# Nanobody recognition of a TetR family regulator

Target, a TetR family transcriptional regulator from Prolixibacter, possibly a single domain: MYTERQLEIIHTGIKLIAEKGLQGLTIKNLSNAIGISEPAIYRHYKNKKEILVNIIDFFSKSTELKITEIAKSDSPSFDKLRLAFEFQFSRLQKNPALISVISSEEIYHGEDYLKEKIRDITLLVAGQLEAIVKEGQAKNEIRDDLPSSQITIIIMGAMRMMMMKWQLFDQKINLVEEGVKILENVLMLISKKEC

Starting nanobody: QVQLQESGGGTVQPGGSLKLSCSAAPEISTIGFLMGWFRQAPGQEREFVAGIDLYSGRAYYADSVKGRFTISRDNAMNAVYLQMNSVKAEDTAVYYCAALVLPGDVSLEENYNYWGQGTQVTVSS

Structure prediction before any mutation:
């Protein structure tokens, strides 16, 4: 699916965002950092927006594939949710610039296409997580007196708030460790009552 | 240019030990999901040996090497190691480091995006 050139542009784009912020993500800066002509980059992407979309697409596809793998396993639903959170938090901790892409005003104040892209990805991830929640309810692991869609929003909200806190504290918090702690409390709150 | 660089190959006696190293370029640190090892003996197809998830540290092994080989990583050095113990004549092969950027079946060579040039391991008495 991805060529070596496309992967190089994605990597370099993330590096530029980490070093110079979203403003530093330009065709010119990519050309200079990679050492190729601007026309060579234009063969892949017309502008900053398309580069951002491709970075988002790469990591969202990775998330989709990982959650699909987790969902197919024989693990209990809580373990599936832990693995999904650990993967996402580990990825953000390894590539902190990704939070800037996800939370960027340019995505929310930009063209409707970018806003629709984030919405579609969010709905996809929510659907995958909700499938795990529904499985947990059917197995009597997760409480079944609340709608699976509402439980899913609560889980995703905790994840999002933890990412925001991590960003606000200059990424000095151990996101994986602290994020898993918050997840464990959420799982406790949604667990099926023992009788 | 070179994204993965193997080292540590050589000749080892049966029952002996050898440690392979693979250093990865920064690109793989950013976008890589898993790094692993494949091997190819003369006249054979390239086969999966071991892999390690770069986020979780979970290791994967081919049945033929389980209990004898250990894969490990050093994220600070962007490096992956294959500790080969109790080696057999059947382990004689060129060993390739490889990197996978998207989750998938780790045993399928067609899923890997980056390959090293290979290092020879020869098990001889």
């Amino acid at each position: 699916m991805y060529t070596e050139r496309q992967l190089e542009i994605i990597h370099t784009g993330i590096k530029l965002i980490a070093e110079k912020g979203l403003q530093g993500l330009t065709i010119k800066n990519l050309s200079n950092a990679i050492g190729i002509s601007e026309p060579a980059i234009y063969r892949h992407y017309k502008n900053k927006k398309e580069i951002l979309v491709n970075i988002i697409d790469f990591f969202s596809k990775s998330t989709e594939l990982k959650i699909t793998e987790i969902a197919k396993s024989d693990s209990p639903s809580f373990d599936k949710l832990r693995l999904a959170f650990e993967f996402q938090f580990s990825r953000l901790q390894k590539n902190p610039a990704l939070i800037s892409v996800i939370s960027s005003e340019e995505i929310y104040h930009g063209e409707d296409y970018l806003k629709e892209k984030i919405r579609d990805i969010t709905l996809l991830v929510a659907g995958q997580l909700e499938a795990i929640v529904k499985e947990g309810q059917a197995k009597n692991e997760i409480r079944d007196d609340l709608p699976s869609s509402q439980i899913t929003i609560i889980i995703m909200g905790a994840m999002r708030m933890m990412m925001m806190k991590w960003q606000l504290f200059d990424q000095k918090i151990n996101l994986v460790e602290e994020g898993v702690k918050i997840l464990e409390n959420v799982l406790m709150l949604i667990s099926k009552k023992e009788c | 240019q070179v994204q993965l660089q193997e080292s540590g190959g050589g000749t080892v006696q049966p029952g002996g030990s050898l440690k392979l190293s693979c250093s990865a370029a920064p690109e793989i640190s950013t976008i890589g999901f898993l790094m692993g090892w494949f091997r190819q003996a003369p006249g054979q197809e390239r086969e999966f040996v071991a892999g390690i998830d770069l986020y979780s540290g979970r290791a994967y092994y081919a049945d033929s090497v389980k209990g004898r080989f250990t894969i490990s990583r050093d994220n600070a050095m962007n490096a992956v190691y294959l500790q080969m113990n109790s080696v057999k004549a059947e382990d004689t092969a060129v060993y390739y480091c490889a990197a996978l950027v998207l989750p998938g079946d780790v045993s399928l060579e067609e899923n890997y995006n980056y390959w090293g040039q290979g290092t020879q391991v020869t098990v001889s008495s």

The site is mostly helical. The nanobody's CDR1 and CDR3 share a patch formed by the target's Leu7, His11 and Phe58, while CDR3 also covers Ser62 and Leu65. CDR2 reaches the target's Lys66 and the stretch from Phe87 to Lys94. Numbering is sequential along each chain, without an antibody scheme.

Every structure and binding outcome here comes from computation, not experiment.

## p.Ser29Gly/p.Ile31Leu/p.Gly32Arg/p.Phe33Arg

Predicted affinity decreases sharply with these CDR1 edits, and no reliable complex emerges. Ile31 originally lies against the target's Leu7, His11 and Phe58, and Phe33 against its Lys66 and Phe87. Arginines near the target's Lys66 and Lys94 may be repelled, though no edit is tested alone.

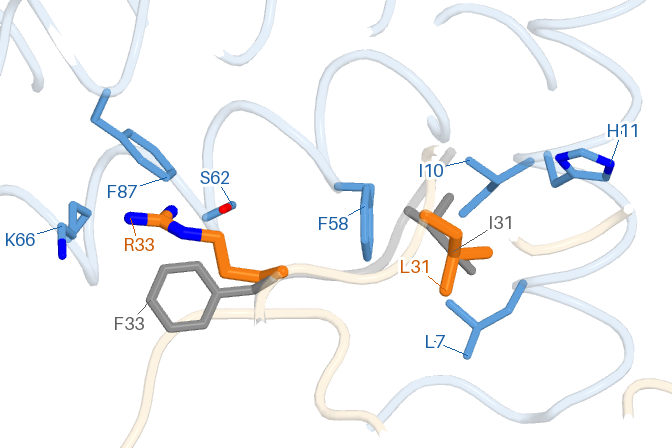
p.Ile31Leu and p.Phe33Arg, laid onto the earlier pose near Leu7, Phe58, Lys66 and Phe87, with old side chains gray, new ones orange and target residues blue. In every panel, a dashed line is a polar contact in that particular model; the text follows the consensus of the predictions, so the two can differ.

## p.Phe33Tyr

Adding a hydroxyl increases predicted affinity, and this variant becomes the running best. The ring still rests against the target's Lys66 and Phe87 and now also hydrogen-bonds to Lys66. The gain probably comes from making a polar contact without sacrificing packing.

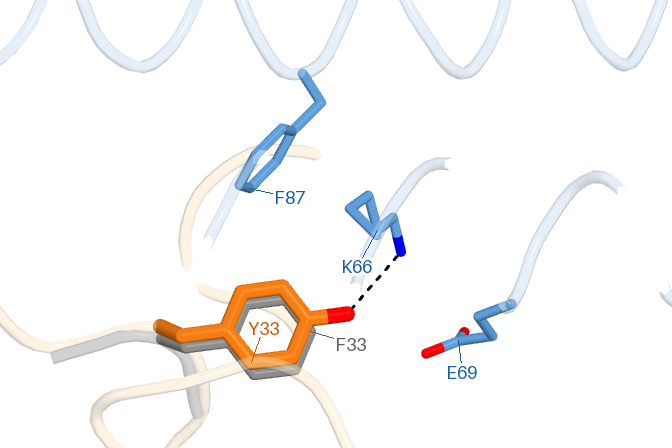
p.Phe33Tyr with the target's Lys66, Glu69 and Phe87.

## p.Tyr55Phe/p.Leu102Ile

This pair decreases predicted affinity. In CDR2, Phe55 keeps the tyrosine's contacts with the target's Phe87, Ser90, Arg91 and Lys94. In CDR3, Ile102 retains the target's Tyr2, Phe58 and Ser62 but loses Leu65. Branching nearer the backbone may fit less well, although the missing hydroxyl could also matter.

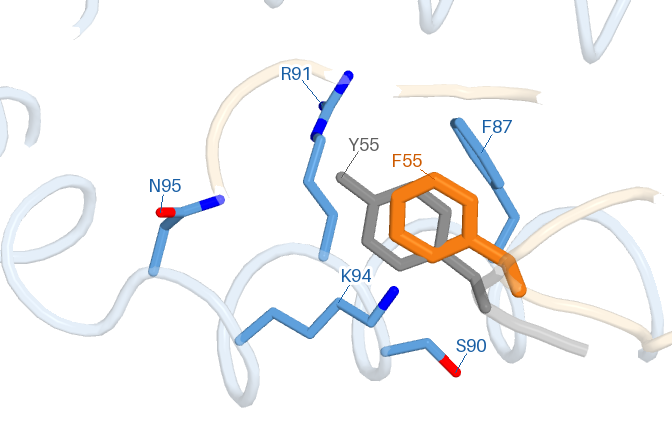
p.Tyr55Phe with the target's Phe87, Ser90, Arg91 and Lys94.

## p.Thr30Asn/p.Tyr33Glu/p.Leu100Gln/p.Leu108Ala

Here predicted affinity decreases. Glu33 forms salt bridges with the target's Lys66 and Arg91 and a hydrogen bond to Ser62, but gives up tyrosine's packing against Lys66. Asn30 keeps threonine's hydrogen bonds while losing the target's Ile14, and binder Asp53 now sits near the like-charged target Glu69. Positions 100 and 108 make no lasting contact, but their leucines might support CDR3.

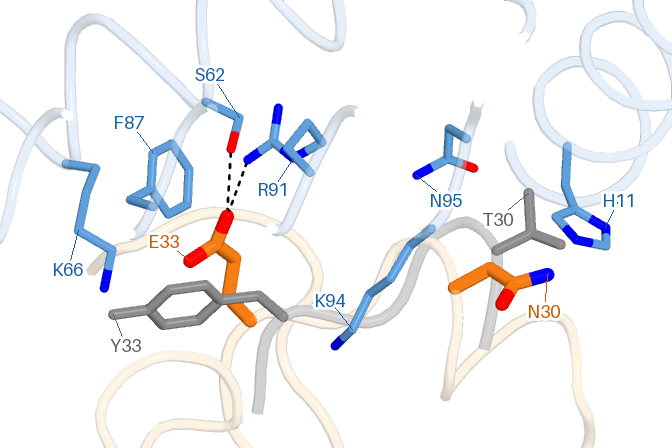
p.Thr30Asn and p.Tyr33Glu with the target's His11, Ser62, Lys66 and Arg91.

## p.Ser29Tyr/p.Tyr114Lys

Predicted affinity increases, and both edits enter the running best. Where serine only grazed the target's Lys94, Tyr29 lies against it and makes a backbone hydrogen bond. Lys114 largely gives up tyrosine's contact with the target's Leu7.

Binder Gln3, Glu27 and Ile31 gain contacts with target Glu4, Leu7 and Ile10, respectively, while binder Thr30 loses its hydrogen bond to His11 and its contact with Ile14. The benefit may lie in this broader resettling.

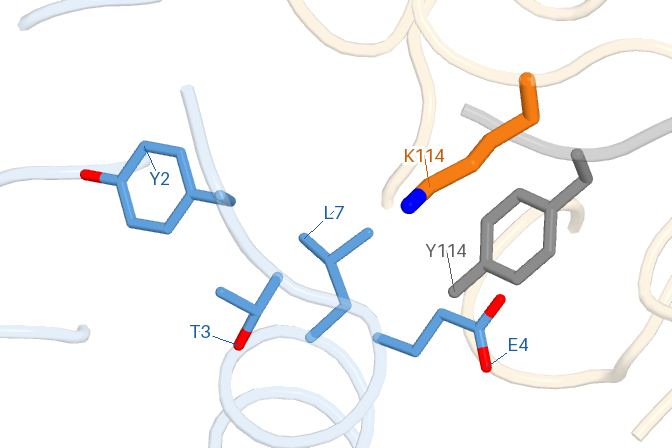
p.Tyr114Lys with the target's Tyr2, Thr3, Glu4 and Leu7.

## p.Pro103Val

This single CDR3 edit brings a large decrease in predicted affinity. Valine keeps proline's contacts with the target's Ser62, Leu65 and Lys66, and even adds Phe87. However, binder Leu102 loses Ser62 and Leu65, and binder Tyr33 stops packing against Lys66. Proline's constrained backbone probably helps hold these neighbors in place.

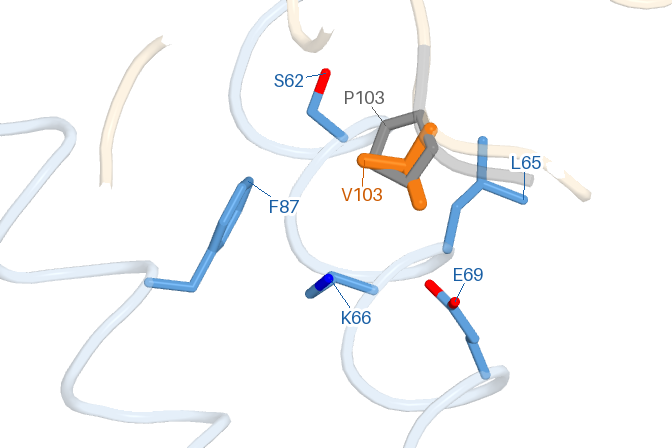
p.Pro103Val with the target's Ser62, Leu65, Lys66 and Phe87.

## p.Tyr55Ile/p.Ser56Gly/p.Arg58Lys/p.Leu102His

Together these edits decrease predicted affinity. His102 keeps leucine's partners, adds the target's Lys61 and hydrogen-bonds to its Ser62. Yet Ile55 no longer reaches the target's Lys94, Gly56 loses Glu86, and Lys58 drops arginine's Leu83 contact and Glu86 salt bridge. Binder Tyr29 and Tyr33 also lose packing, so the losses plausibly outweigh histidine's additions.

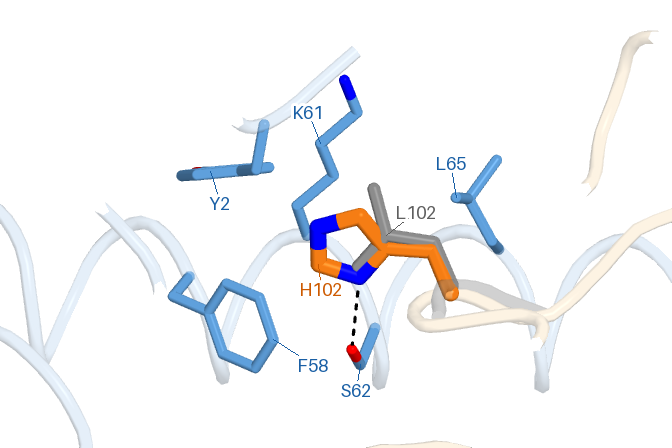
p.Leu102His with the target's Tyr2, Phe58, Lys61, Ser62 and Leu65.

## p.Thr30Pro/p.Leu102Ile/p.Asp105Leu/p.Lys114Arg

Predicted affinity decreases steeply, leaving the binding geometry uncertain. Thr30 had a backbone hydrogen bond to the target's Asn95, which proline could disturb, and Ile102 lost the target's Leu65 in an earlier variant. Positions 105 and 114 had little direct contact. The cause remains unresolved.

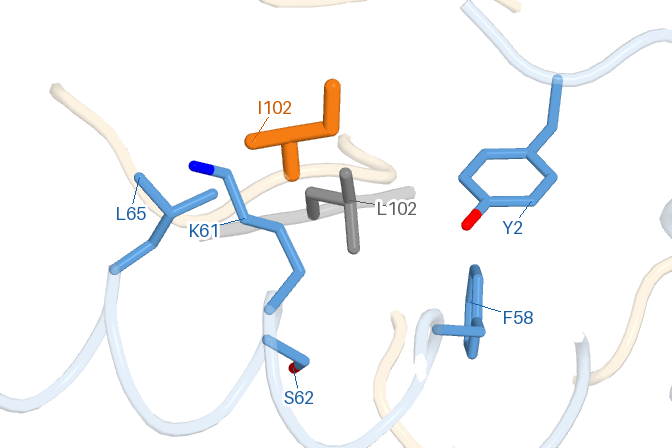
p.Leu102Ile laid onto the earlier pose, near the target's Phe58, Ser62 and Leu65.

## p.Ile31Trp/p.Tyr55Gln/p.Pro103Ser/p.Asp105Tyr

A large decrease in predicted affinity follows, with no dependable docking. Tryptophan may be too bulky for Ile31's place among the target's Leu7, Ile10, His11, Phe58 and Phe59. The variant also removes the Tyr55 ring and Pro103 constraint, so several explanations compete.

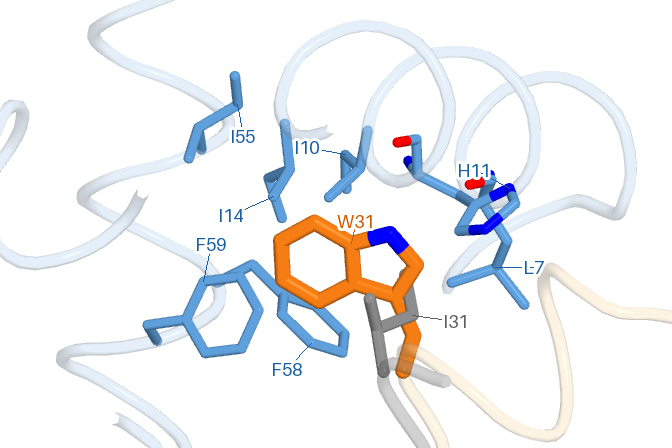
p.Ile31Trp laid onto the earlier pose, near the target's Leu7, Ile10, His11, Phe58 and Phe59.

## p.Leu34Lys/p.Lys114Tyr

With this pair, predicted affinity decreases greatly and the nanobody cannot be placed reliably. Leu34 had no persistent target contact, and Lys114 only skimmed the target's N-terminus, so the old contacts do not explain the result. An uncompensated positive charge near the target's Lys66 is one possibility.

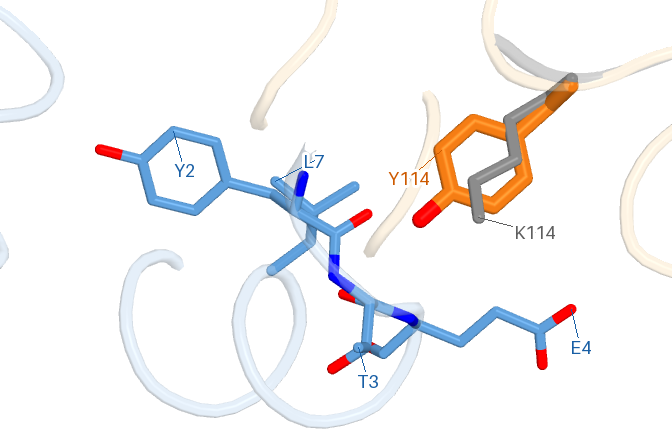
p.Lys114Tyr laid onto the earlier pose, near the target's Tyr2, Thr3, Glu4 and Leu7.

## p.Ile28Asp/p.Asp105Tyr

Predicted affinity decreases markedly, and the modelled complex is unreliable. Ile28 only brushed the target's Leu7, and Asp105 had no stable partner there. The contacts offer no explanation, though either residue might help shape its loop.

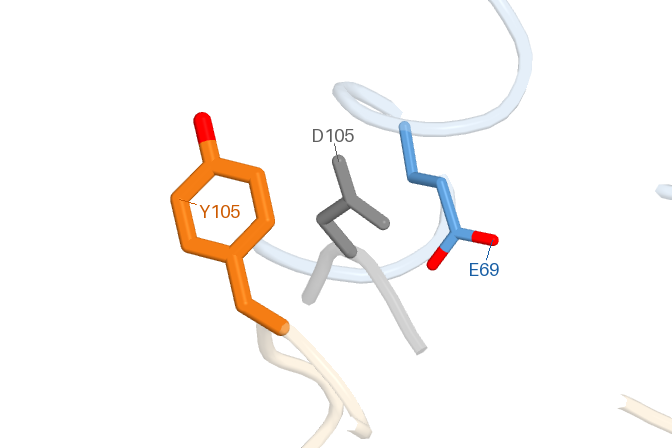
p.Asp105Tyr with the target's Glu69.

## p.Ile31Val/p.Leu54Asp/p.Tyr55Ser/p.Lys114Leu

The outcome is a decrease in predicted affinity. Val31 keeps the target's His11 and Phe58 but loses Leu7, Ile10 and Phe59. Ser55 retains the target's Phe87 and makes a backbone hydrogen bond to Ser90, but loses Arg91 and Lys94. Asp54 gains a salt bridge to the target's Lys94 and Leu114 meets its Glu4, apparently too little to offset the lost packing.

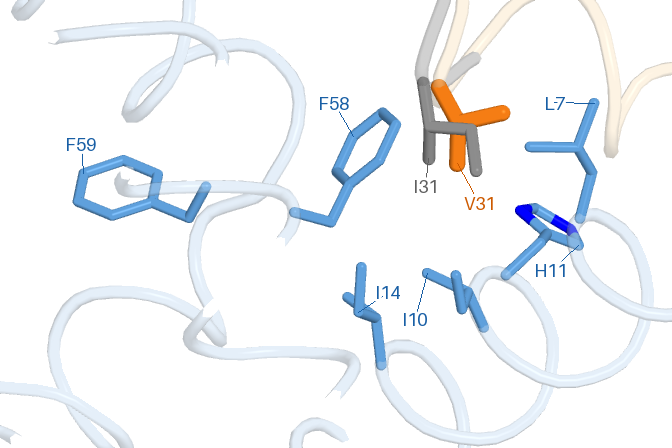
p.Ile31Val with the target's Leu7, Ile10, His11, Phe58 and Phe59.

## p.Arg58Ile/p.Val101Asp

These edits strongly decrease predicted affinity and yield no trustworthy arrangement. Isoleucine cannot reproduce Arg58's salt bridge with the target's Glu86. Aspartate puts a charge where Val101 met the target's hydrophobic Leu7 and Phe58, and burying it would probably be costly.

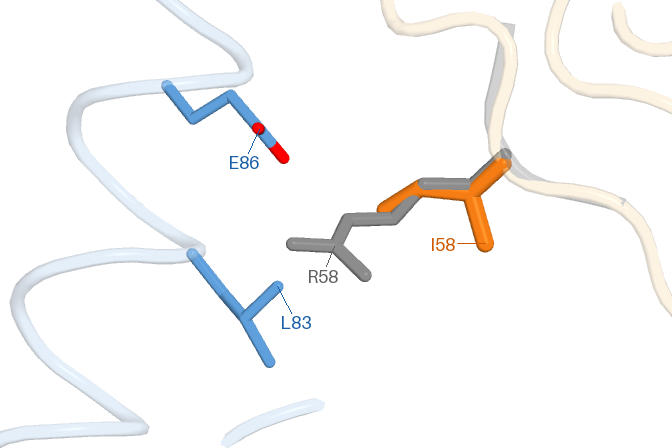
p.Arg58Ile laid onto the earlier pose, near the target's Leu83 and Glu86.

## p.Thr30Val/p.Tyr33Glu/p.Leu102Ala/p.Pro103Lys

Predicted affinity decreases substantially, without a credible bound model. Alanine is probably too short to span the target's Tyr2, Phe58, Ser62 and Leu65 as Leu102 did. Lys103 removes the proline and brings positive charge toward the target's Lys66. The CDR1 edits may contribute too.

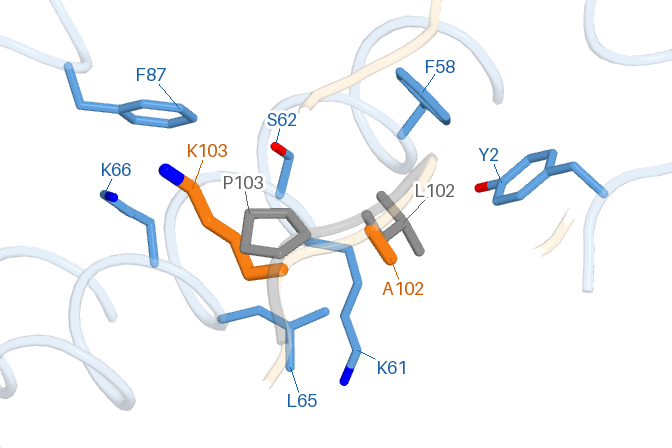
p.Pro103Lys and p.Leu102Ala laid onto the earlier pose, near the target's Phe58, Ser62, Leu65 and Lys66.

## p.Gly32Ile/p.Tyr33Asp/p.Leu34Lys/p.Lys114Tyr

Predicted affinity increases, making this variant the running best. Asp33 trades tyrosine's hydrogen bond with the target's Lys66 for a salt bridge and gives up Phe87. Lys34 forms a salt bridge with the target's Glu69, although each new charge also lies near a like one. Ile32 just grazes the target's Lys94, Tyr114 regains Leu7, and binder Thr30 adds a hydrogen bond to Asn95.

The edits at 34 and 114 fared very poorly as a pair, so adding Ile32 and Asp33 reverses their outcome. Plausibly, Asp33 and Lys34 together complement the target's Lys66 and Glu69, though Ile32's role is not isolated.

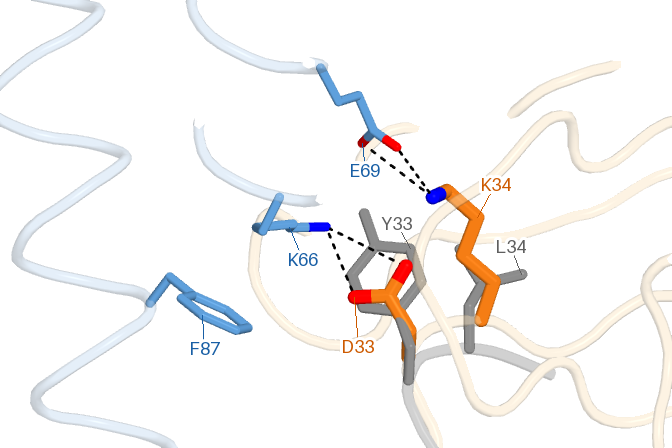
p.Tyr33Asp and p.Leu34Lys with the target's Lys66, Glu69 and Phe87.

## p.Gly104Gln

Predicted affinity is essentially unchanged, and the running best stands. Like glycine, Gln104 makes only glancing contact with the target's Glu69, suggesting that this CDR3 position has room for the side chain but gains little from it.

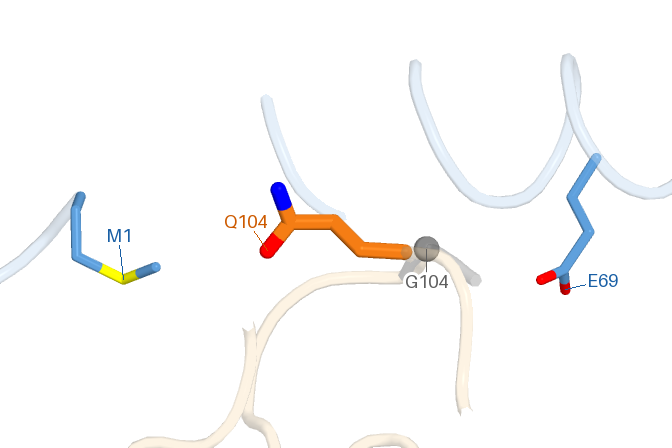
p.Gly104Gln with the target's Met1 and Glu69.

## The final design and what the target favors

The overall best carries p.Ser29Tyr/p.Gly32Ile/p.Phe33Asp/p.Leu34Lys, with position 114 back to tyrosine. Its interface is modelled confidently, and its predicted affinity is far above that of the start.

Final nanobody: QVQLQESGGGTVQPGGSLKLSCSAAPEIYTIIDKMGWFRQAPGQEREFVAGIDLYSGRAYYADSVKGRFTISRDNAMNAVYLQMNSVKAEDTAVYYCAALVLPGDVSLEENYNYWGQGTQVTVSS

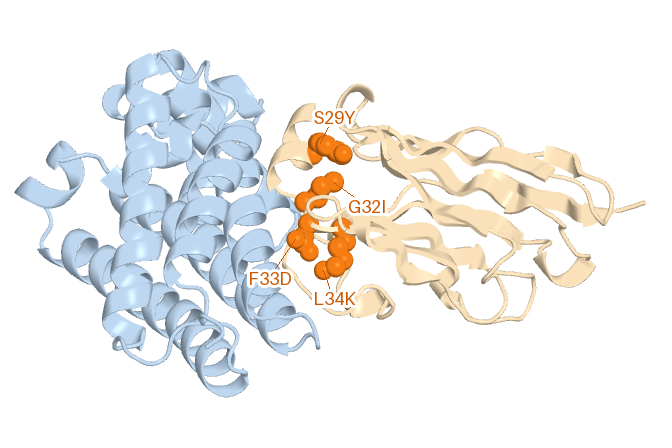
The final complex, with the target pale blue, the binder pale orange and side chains that differ from the start as orange spheres.

The predictions favor nonpolar side chains over the target's Leu7, Phe58 and Leu65, supplied by binder Ile31, Val101, Leu102 and Pro103, with Tyr114 alongside. The proline has the most direct support. They also favor binder Tyr55 across the target's Phe87 to Lys94, Tyr29 against Lys94, and Thr30 hydrogen-bonding to Asn95. Opposite the target's Lys66 and Glu69, they favor mixed charges: binder Asp33 and Asp53 for the lysine, and Lys34 for the glutamate.

Although mostly drawn from combined edits, the predictions argue against resizing Ile31, shrinking Tyr55, replacing Leu102 or Pro103, charging Val101, and introducing Lys34 without its accompanying CDR1 edits. New salt bridges alone do not ensure higher predicted affinity when the surrounding packing is lost.